Client: The target is 8-oxo-dGTP diphosphatase from Propionibacterium freudenreichii: MGSVLYPKLQVLDVVAAVIVDGDHYLACRRDAGLDAGGKWEFPGGKVKPGETAQQALRREIREELGVDVEVHDMLTSSQTTKSDRIIDIRFYLATAAERPTHSDAHDKLTWLTADELPALDWATPDLAAVGQLNSKYALELSAPMLN

The starting minibinder has 94 residues: NSSSSSSSDYVEVPEERVNDLKDSLEKLDTSPEAEEIVKEIKRKLKKGISTPEDAIEAVQVLSEARNELLFNHPEYSKVIFQIQQKIRAILYGN

Co-folded model of the target and the binder:
């Protein structure tokens, strides 16, 4: 039997931290000068070769927010597309050693409860995490989905 | 930057692997309450995946539907999970 041609997909592996303190979650507004500027997001970045998702999150949050985080379960994932590639974003619950007050990539930080989060103007892929935080069915997805 | 759009935007894969991916997309099962969203997914994706643009469009359609369900109908956890499985099949062949 033969073979067929299948599209060679470019997939970027991205992680984002849903940082929680009690019943409040950190939302970050992207700096107006950046891509998707003015939209709200959960902070994160690309996974480098050889990093686990947890290692990438600890590194990115330290770089962007200046704090250390403990990474917990994956909350959900979301995908966004750009002309020739797919960006696969995995959202992890995390706790910070202290609340960040500054970001190199964000011009506003705010702490909101899950039911307050929907009022913000979120970047499209981050809507999945906001929705999942308001879902009572998230427990079935708490196991790592990395495998 | 579309750098390195090589002469090979495609890879050769065994035919049965592609058939498994198509079956995954076509066999999306749903609760009655999510029926309209699933119909819309199937309508938009009828052409299948022949080009890189088809694959990107499929992920876009599925991701938008999943985000809408999570945001507006998080109780539809079964269909939300099934859509995620379809997305993974497109991205990773699982």
């Amino acid at each position: 039997m033969g073979s067929v041609l299948y599209p060679k997909l470019q997939v970027l592996d991205v992680v984002a931290a849903v940082i929680v303190d009690g019943d409040h979650y950190l939302a970050c507004r992207r700096d107006a000068g950046l891509d998707a500027g003015g939209k709200w997001e959960f902070p994160g970045g690309k996974v480098k070769p050889g990093e686990t998702a947890q290692q990438a999150l600890r590194r990115e949050i330290r770089e962007e927010l200046g704090v250390d985080v403990e990474v917990h379960d994956m909350l959900t994932s979301s995908q966004t597309t750009k002309s020739d590639r797919i960006i696969d974003i995995r959202f992890y619950l995390a706790t910070a050693a202290e609340r960040p007050t500054h970001s190199d990539a964000h011009d506003k930080l705010t702490w909101l409860t899950a039911d307050e989060l929907p009022a913000l103007d979120w970047a499209t892929p981050d809507l999945a995490a906001v929705g999942q935080l308001n879902s009572k069915y998230a427990l079935e997805l708490s196991a790592p989905m990395l495998n | 930057n579309s750098s390195s759009s090589s002469s090979s935007d495609y890879v050769e894969v065994p035919e049965e692997r592609v058939n498994d991916l198509k079956d995954s997309l076509e066999k999306l099962d749903t609760s009655p309450e999510a029926e309209e969203i699933v119909k819309e997914i199937k309508r938009k994706l009828k052409k299948g995946i022949s080009t890189p643009e088809d694959a990107i469009e499929a992920v876009q359609v599925l991701s938008e539907a999943r985000n809408e369900l999570l945001f507006n109908h998080p109780e539809y956890s079964k269909v939300i999970f099934q859509i995620q499985q379809k997305i993974r099949a497109i991205l990773y062949g699982n």

Where do they meet?

Consultant: A binder strand pairs with the target's N-terminal strand around Tyr6. The binder's third and fourth helices cover target strand residues Thr76 to Thr81 and reach the helical surface from Leu127 to Leu141. Both the structures and the binding changes are computed, not measured.

Client: Would Arg66Phe leave binding unaffected?

Consultant: No, predicted binding drops sharply. Arg66, in the binder's third helix, hydrogen-bonds to target Thr76 and the Ser77 backbone. A phenylalanine ring cannot make those bonds, a plausible cause, though the variant has no reliable pose to inspect.

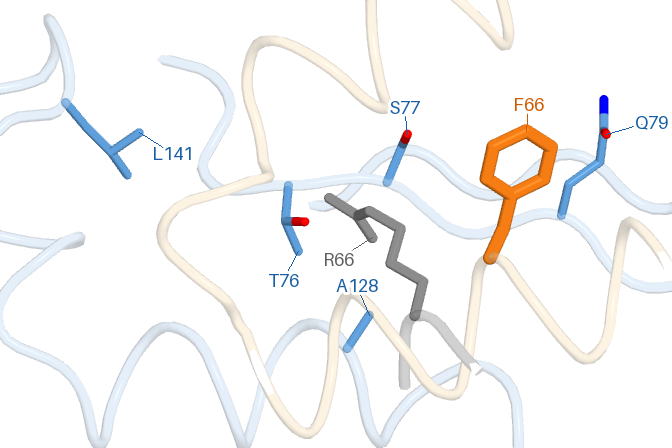
Arg66Phe, with the old side chain gray, the new one orange, and target residues including Thr76 and Ser77 blue. Throughout, dashed lines are the polar contacts of just the one model drawn; the discussion ignores those that don't recur across predictions.

Client: Does Phe71Ile gain or lose affinity?

Consultant: It loses much of its predicted affinity. Phe71, on the third helix, rests against target Pro118, Leu127 and Val130, whereas isoleucine only grazes Ala138. Hydrogen bonds to target Ser78 and Gln79 also disappear. Hydrophobicity alone seems insufficient without the ring's reach and shape.

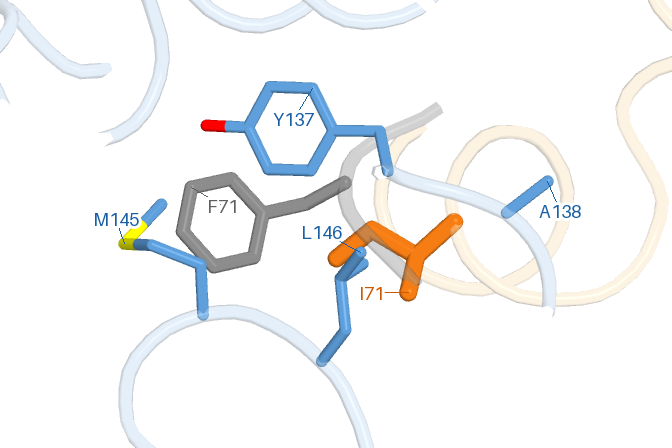
Phe71Ile, with the old binder overlaid on the new pose, near target Tyr137 and Ala138.

Client: Does Arg88Val bind less well than the working design?

Consultant: Yes, it is predicted to. In the binder's fourth helix, Arg88 only brushes target Met145. Valine sits against target Gln79, while binder Ser63 loses its hydrogen bond to that residue. This may outweigh the contacts binder Glu12 gains with target Ser3 and Leu5.

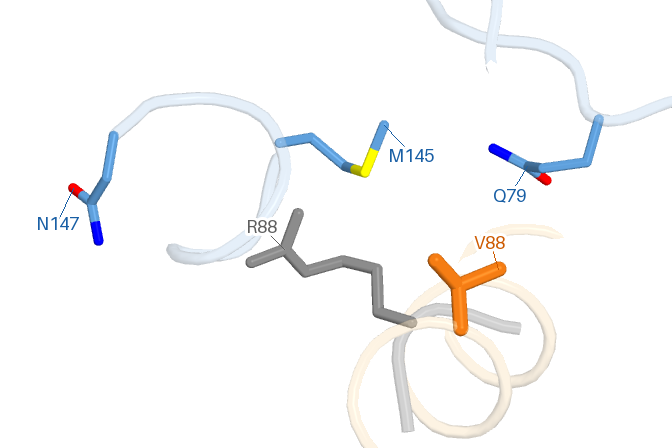
Arg88Val beside target Gln79, Met145 and Asn147.

Client: Do Ala55Phe, Gln60Arg, Leu70Arg and Glu75Arg together cost us anything?

Consultant: Yes, modelled binding is weaker. On the third helix, Phe55 keeps alanine's contact with target Leu9 and adds Tyr6, Pro7 and Ile86. However, Arg60 loosens contact with target Thr81, and Arg70 leaves target Ala128 and Gln132 for Leu127. Loop residue 75 trades packing against target Tyr137 for a backbone hydrogen bond to Glu140. The pose shifts, and no single swap can be blamed.

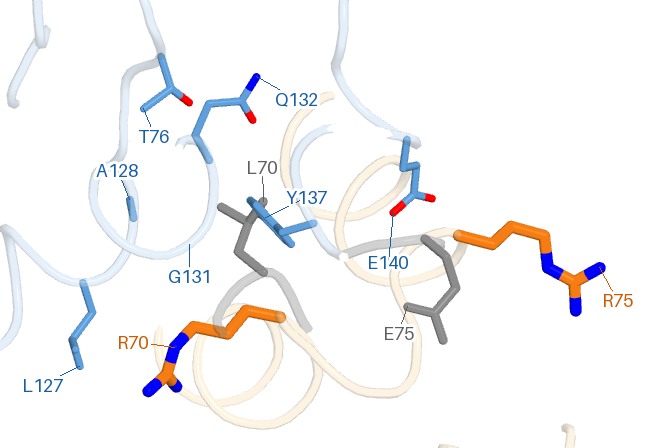
Leu70Arg and Glu75Arg among target Leu127, Ala128, Gln132, Tyr137 and Glu140.

Client: Do Val13Ile, Leu21Phe, Ser63Asn and Glu75Lys improve recognition?

Consultant: No, predicted recognition worsens. Ile13 lies against target Leu5 to Pro7 but lacks valine's backbone bond to Val4. Phe21, in the first helix, retains contact with target Tyr6, Asn63 bonds to target Ser78 and the Gln79 backbone, and Lys75 lets go of target Tyr137. In the shifted pose, binder Asp9 also loses its backbone bond to target Lys8, so disturbed strand pairing may contribute.

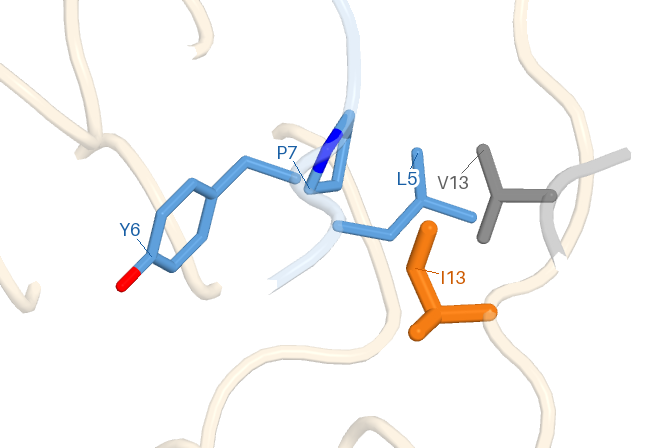
Val13Ile, with the old binder overlaid on the new pose, beside target Leu5, Tyr6 and Pro7.

Client: Would Glu16Lys, Gln60Glu, Ser63Arg and Lys86Leu leave binding unaffected?

Consultant: No, predicted binding rises, and this becomes the working design. Glu60 keeps glutamine's packing against target Thr81 and adds a hydrogen bond. Arg63 bonds to the backbone of target Gln79, replacing serine's contacts with that residue. Lys16, in the first helix, now just reaches target Met1, while position 86, in the fourth, makes no lasting contact either way. The gain belongs to the set.

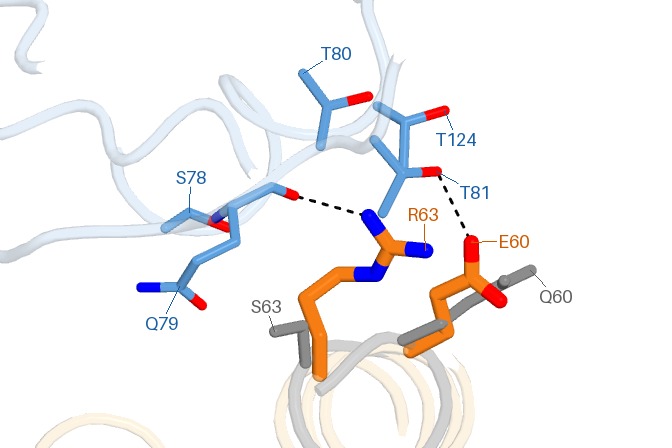
Ser63Arg and Gln60Glu beside target Ser78 to Thr81.

Client: Does adding Pro74Glu gain or lose affinity?

Consultant: It loses predicted affinity. This loop proline leans on target Tyr137. Glutamate keeps that contact and adds hydrogen bonds to target Ser135 and the Lys136 backbone, but contacts with target Met1, Gly2 and Ala128 are lost elsewhere. Proline's rigidity may help position the neighbouring helices.

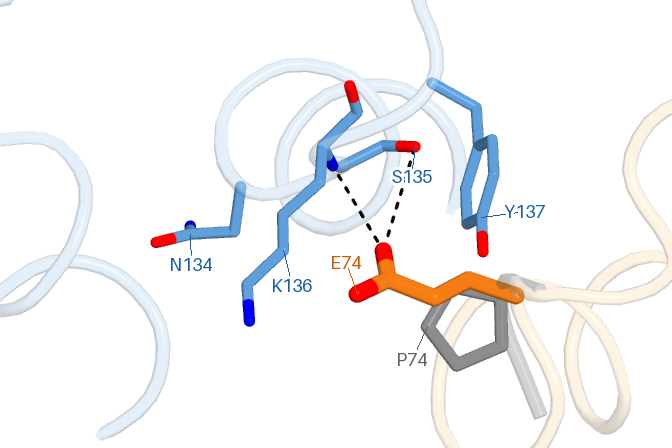
Pro74Glu beside target Ser135, Lys136 and Tyr137.

Client: Does Val18Ala bind less well than the working design?

Consultant: Yes, far less well in the prediction. Val18, in the first helix, only skims target Tyr6, and alanine makes no lasting contact. That hardly explains the loss. The binder adopts a different pose, so valine may support its fold.

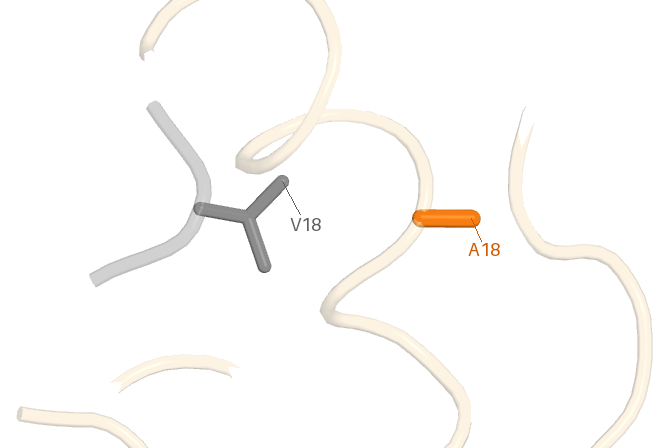
Val18Ala, with the old binder overlaid on the new pose and no target residue close enough to draw.

Client: Does Glu60Leu cost us anything?

Consultant: No, it gains predicted binding and joins the working design. Leucine gives up the hydrogen bond to target Thr81 but still nestles against it. A nonpolar side chain may suit threonine's methyl group while avoiding the cost of stripping water from a charge.

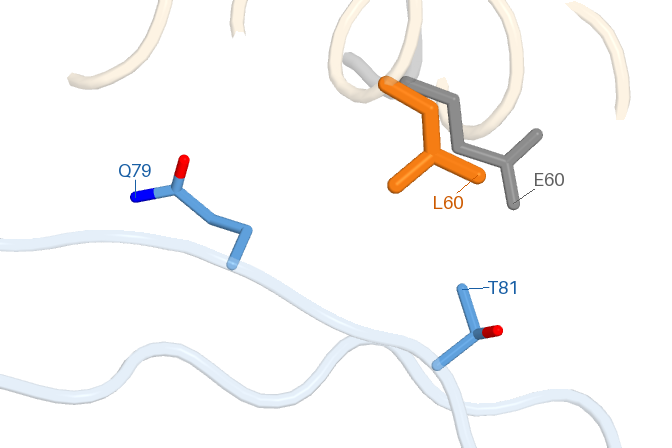
Glu60Leu beside target Gln79 and Thr81.

Client: Does Asp9Ala improve recognition?

Consultant: No, predicted recognition is essentially unaffected, so Asp9 stays. This binder loop residue bonds to target Lys8 backbone to backbone, which alanine does too.

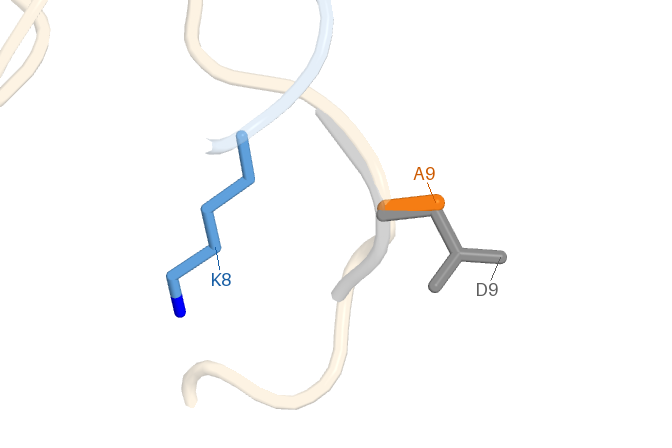
Asp9Ala beside target Lys8.

Client: Would Arg63Tyr, Glu64Arg, Phe71Glu and Leu91Arg leave binding unaffected?

Consultant: No, computed binding falls steeply. Tyr63 replaces the bond to target Gln79 with packing, Arg64 loses a faint contact with target Thr124, and Glu71 abandons the target's Leu127, Val130 and Gly131 patch. On the fourth helix, Arg91 forms salt bridges with target Asp13 and Asp88 but loses leucine's contacts with Gln79 and Ile86. The pose shifts, and the new charge pairs apparently cannot offset the combined losses.

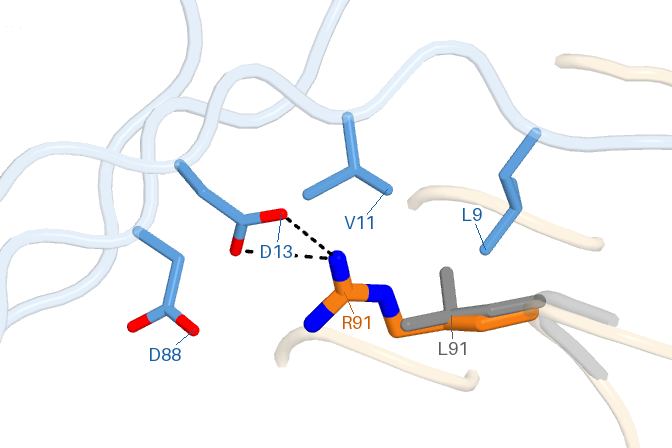
Leu91Arg, with the old binder overlaid on the new pose, near target Val11, Asp13 and Asp88.

Client: Does Glu12Met gain or lose affinity?

Consultant: Neither; predicted affinity is conserved, and Glu12 stays. On the binder strand, methionine keeps the contact with target Leu5 and adds Ser3, perhaps too little extra surface to matter.

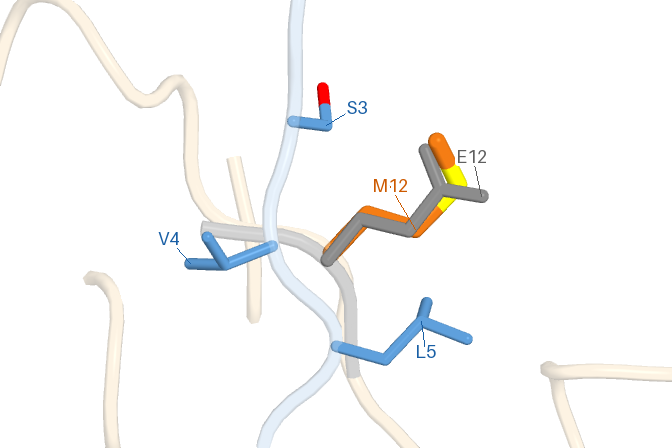
Glu12Met beside target Ser3, Val4 and Leu5.

Client: Does a design with Tyr10Phe, Leu70Gln, Phe71Ala and Arg88Glu bind less well?

Consultant: Yes, predicted binding is far weaker. On the strand, Phe10 preserves tyrosine's contacts with target Leu5 to Pro7. Gln70 bonds to target Thr76 but leaves Ala128 and Gly131, while Ala71 loses all the ring's contacts. Binder position 88, previously unengaged, grazes target Met74 and Arg90 in a shifted pose. Lost nonpolar packing is a likely contributor, though no swap is isolated.

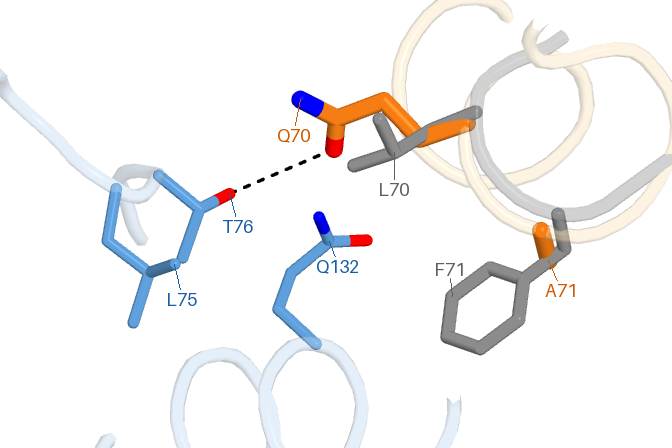
Leu70Gln and Phe71Ala, with the old binder overlaid on the new pose, near target Leu75, Thr76 and Gln132.

Client: Does Phe81Tyr cost us anything?

Consultant: No, predicted binding holds. At this fourth-helix position, tyrosine turns a glancing contact with target Leu141 into fuller packing, without clear benefit. The working design keeps Phe81.

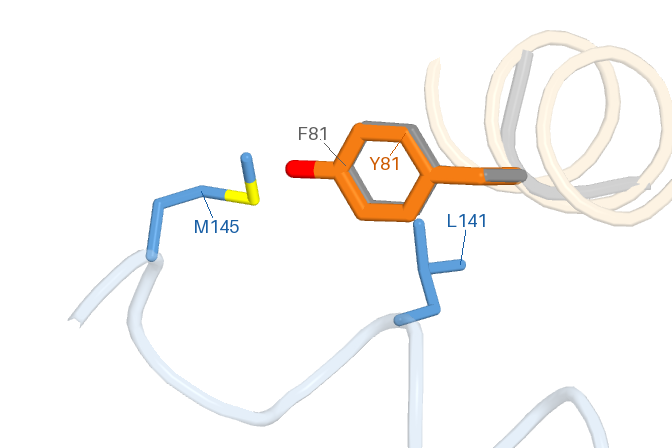
Phe81Tyr beside target Leu141 and Met145.

Client: Do Val13Ala, Leu60Phe, Phe71Lys and Phe81Val improve recognition?

Consultant: No, modelled recognition worsens greatly. Ala13 loses target Val4 and Tyr6, and Lys71 loses the Leu127 patch. Phe60 still meets target Thr81, and Val81 brushes target Met145 instead of Leu141. The pose shifts and binder Glu15 loses its backbone bond to target Gly2, suggesting that both ends of the interface suffer.

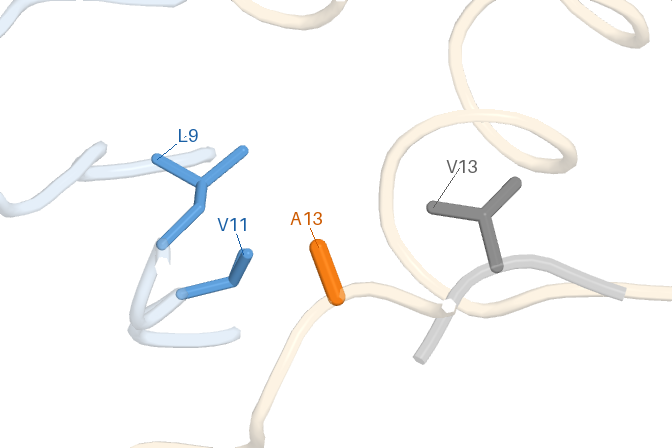
Val13Ala, with the old binder overlaid on the new pose, near target Leu9 and Val11.

Client: Which design comes out best?

Consultant: The one carrying Glu16Lys, Gln60Leu, Ser63Arg and Lys86Leu, which has a confidently modelled interface and is predicted to bind far better than the start: NSSSSSSSDYVEVPEKRVNDLKDSLEKLDTSPEAEEIVKEIKRKLKKGISTPEDAIEAVLVLREARNELLFNHPEYSKVIFQIQQLIRAILYGN

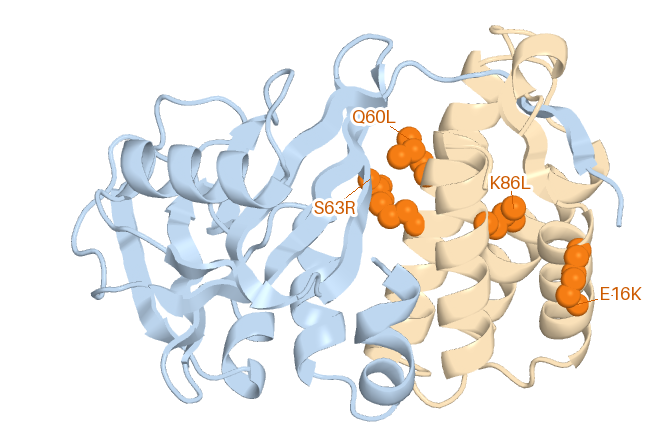
The final complex, with the target pale blue, the binder pale orange and side chains that differ from the start as orange spheres.

Client: What does this target want from a binder?

Consultant: The predictions favor three contact regions. First, binder positions 9, 11, 13 and 15 make backbone bonds to the target's N-terminal segment, with valines at 11 and 13 against its Tyr6. Second, the target's Thr76 to Thr81 strand takes leucine at 60 and hydrogen-bonding arginines at 63 and 66, while binder Leu91 and Tyr92 cover nearby target Val11 and Asp88. Third, the target's Leu127 to Gln132 surface takes nonpolar Leu70 and aromatic Phe71; every design replacing that ring fares far worse. Evidence for positions 13, 63, 70 and 91 comes from combined swaps, and for 11, 15 and 92 from contacts alone.

Binder positions 9, 12 and 81 tolerate the swaps tried. The predictions favor keeping Val18, Pro74 and Arg88 despite their sparse contacts, and avoiding swaps that buy new hydrogen bonds or salt bridges at the expense of strand pairing or nonpolar packing.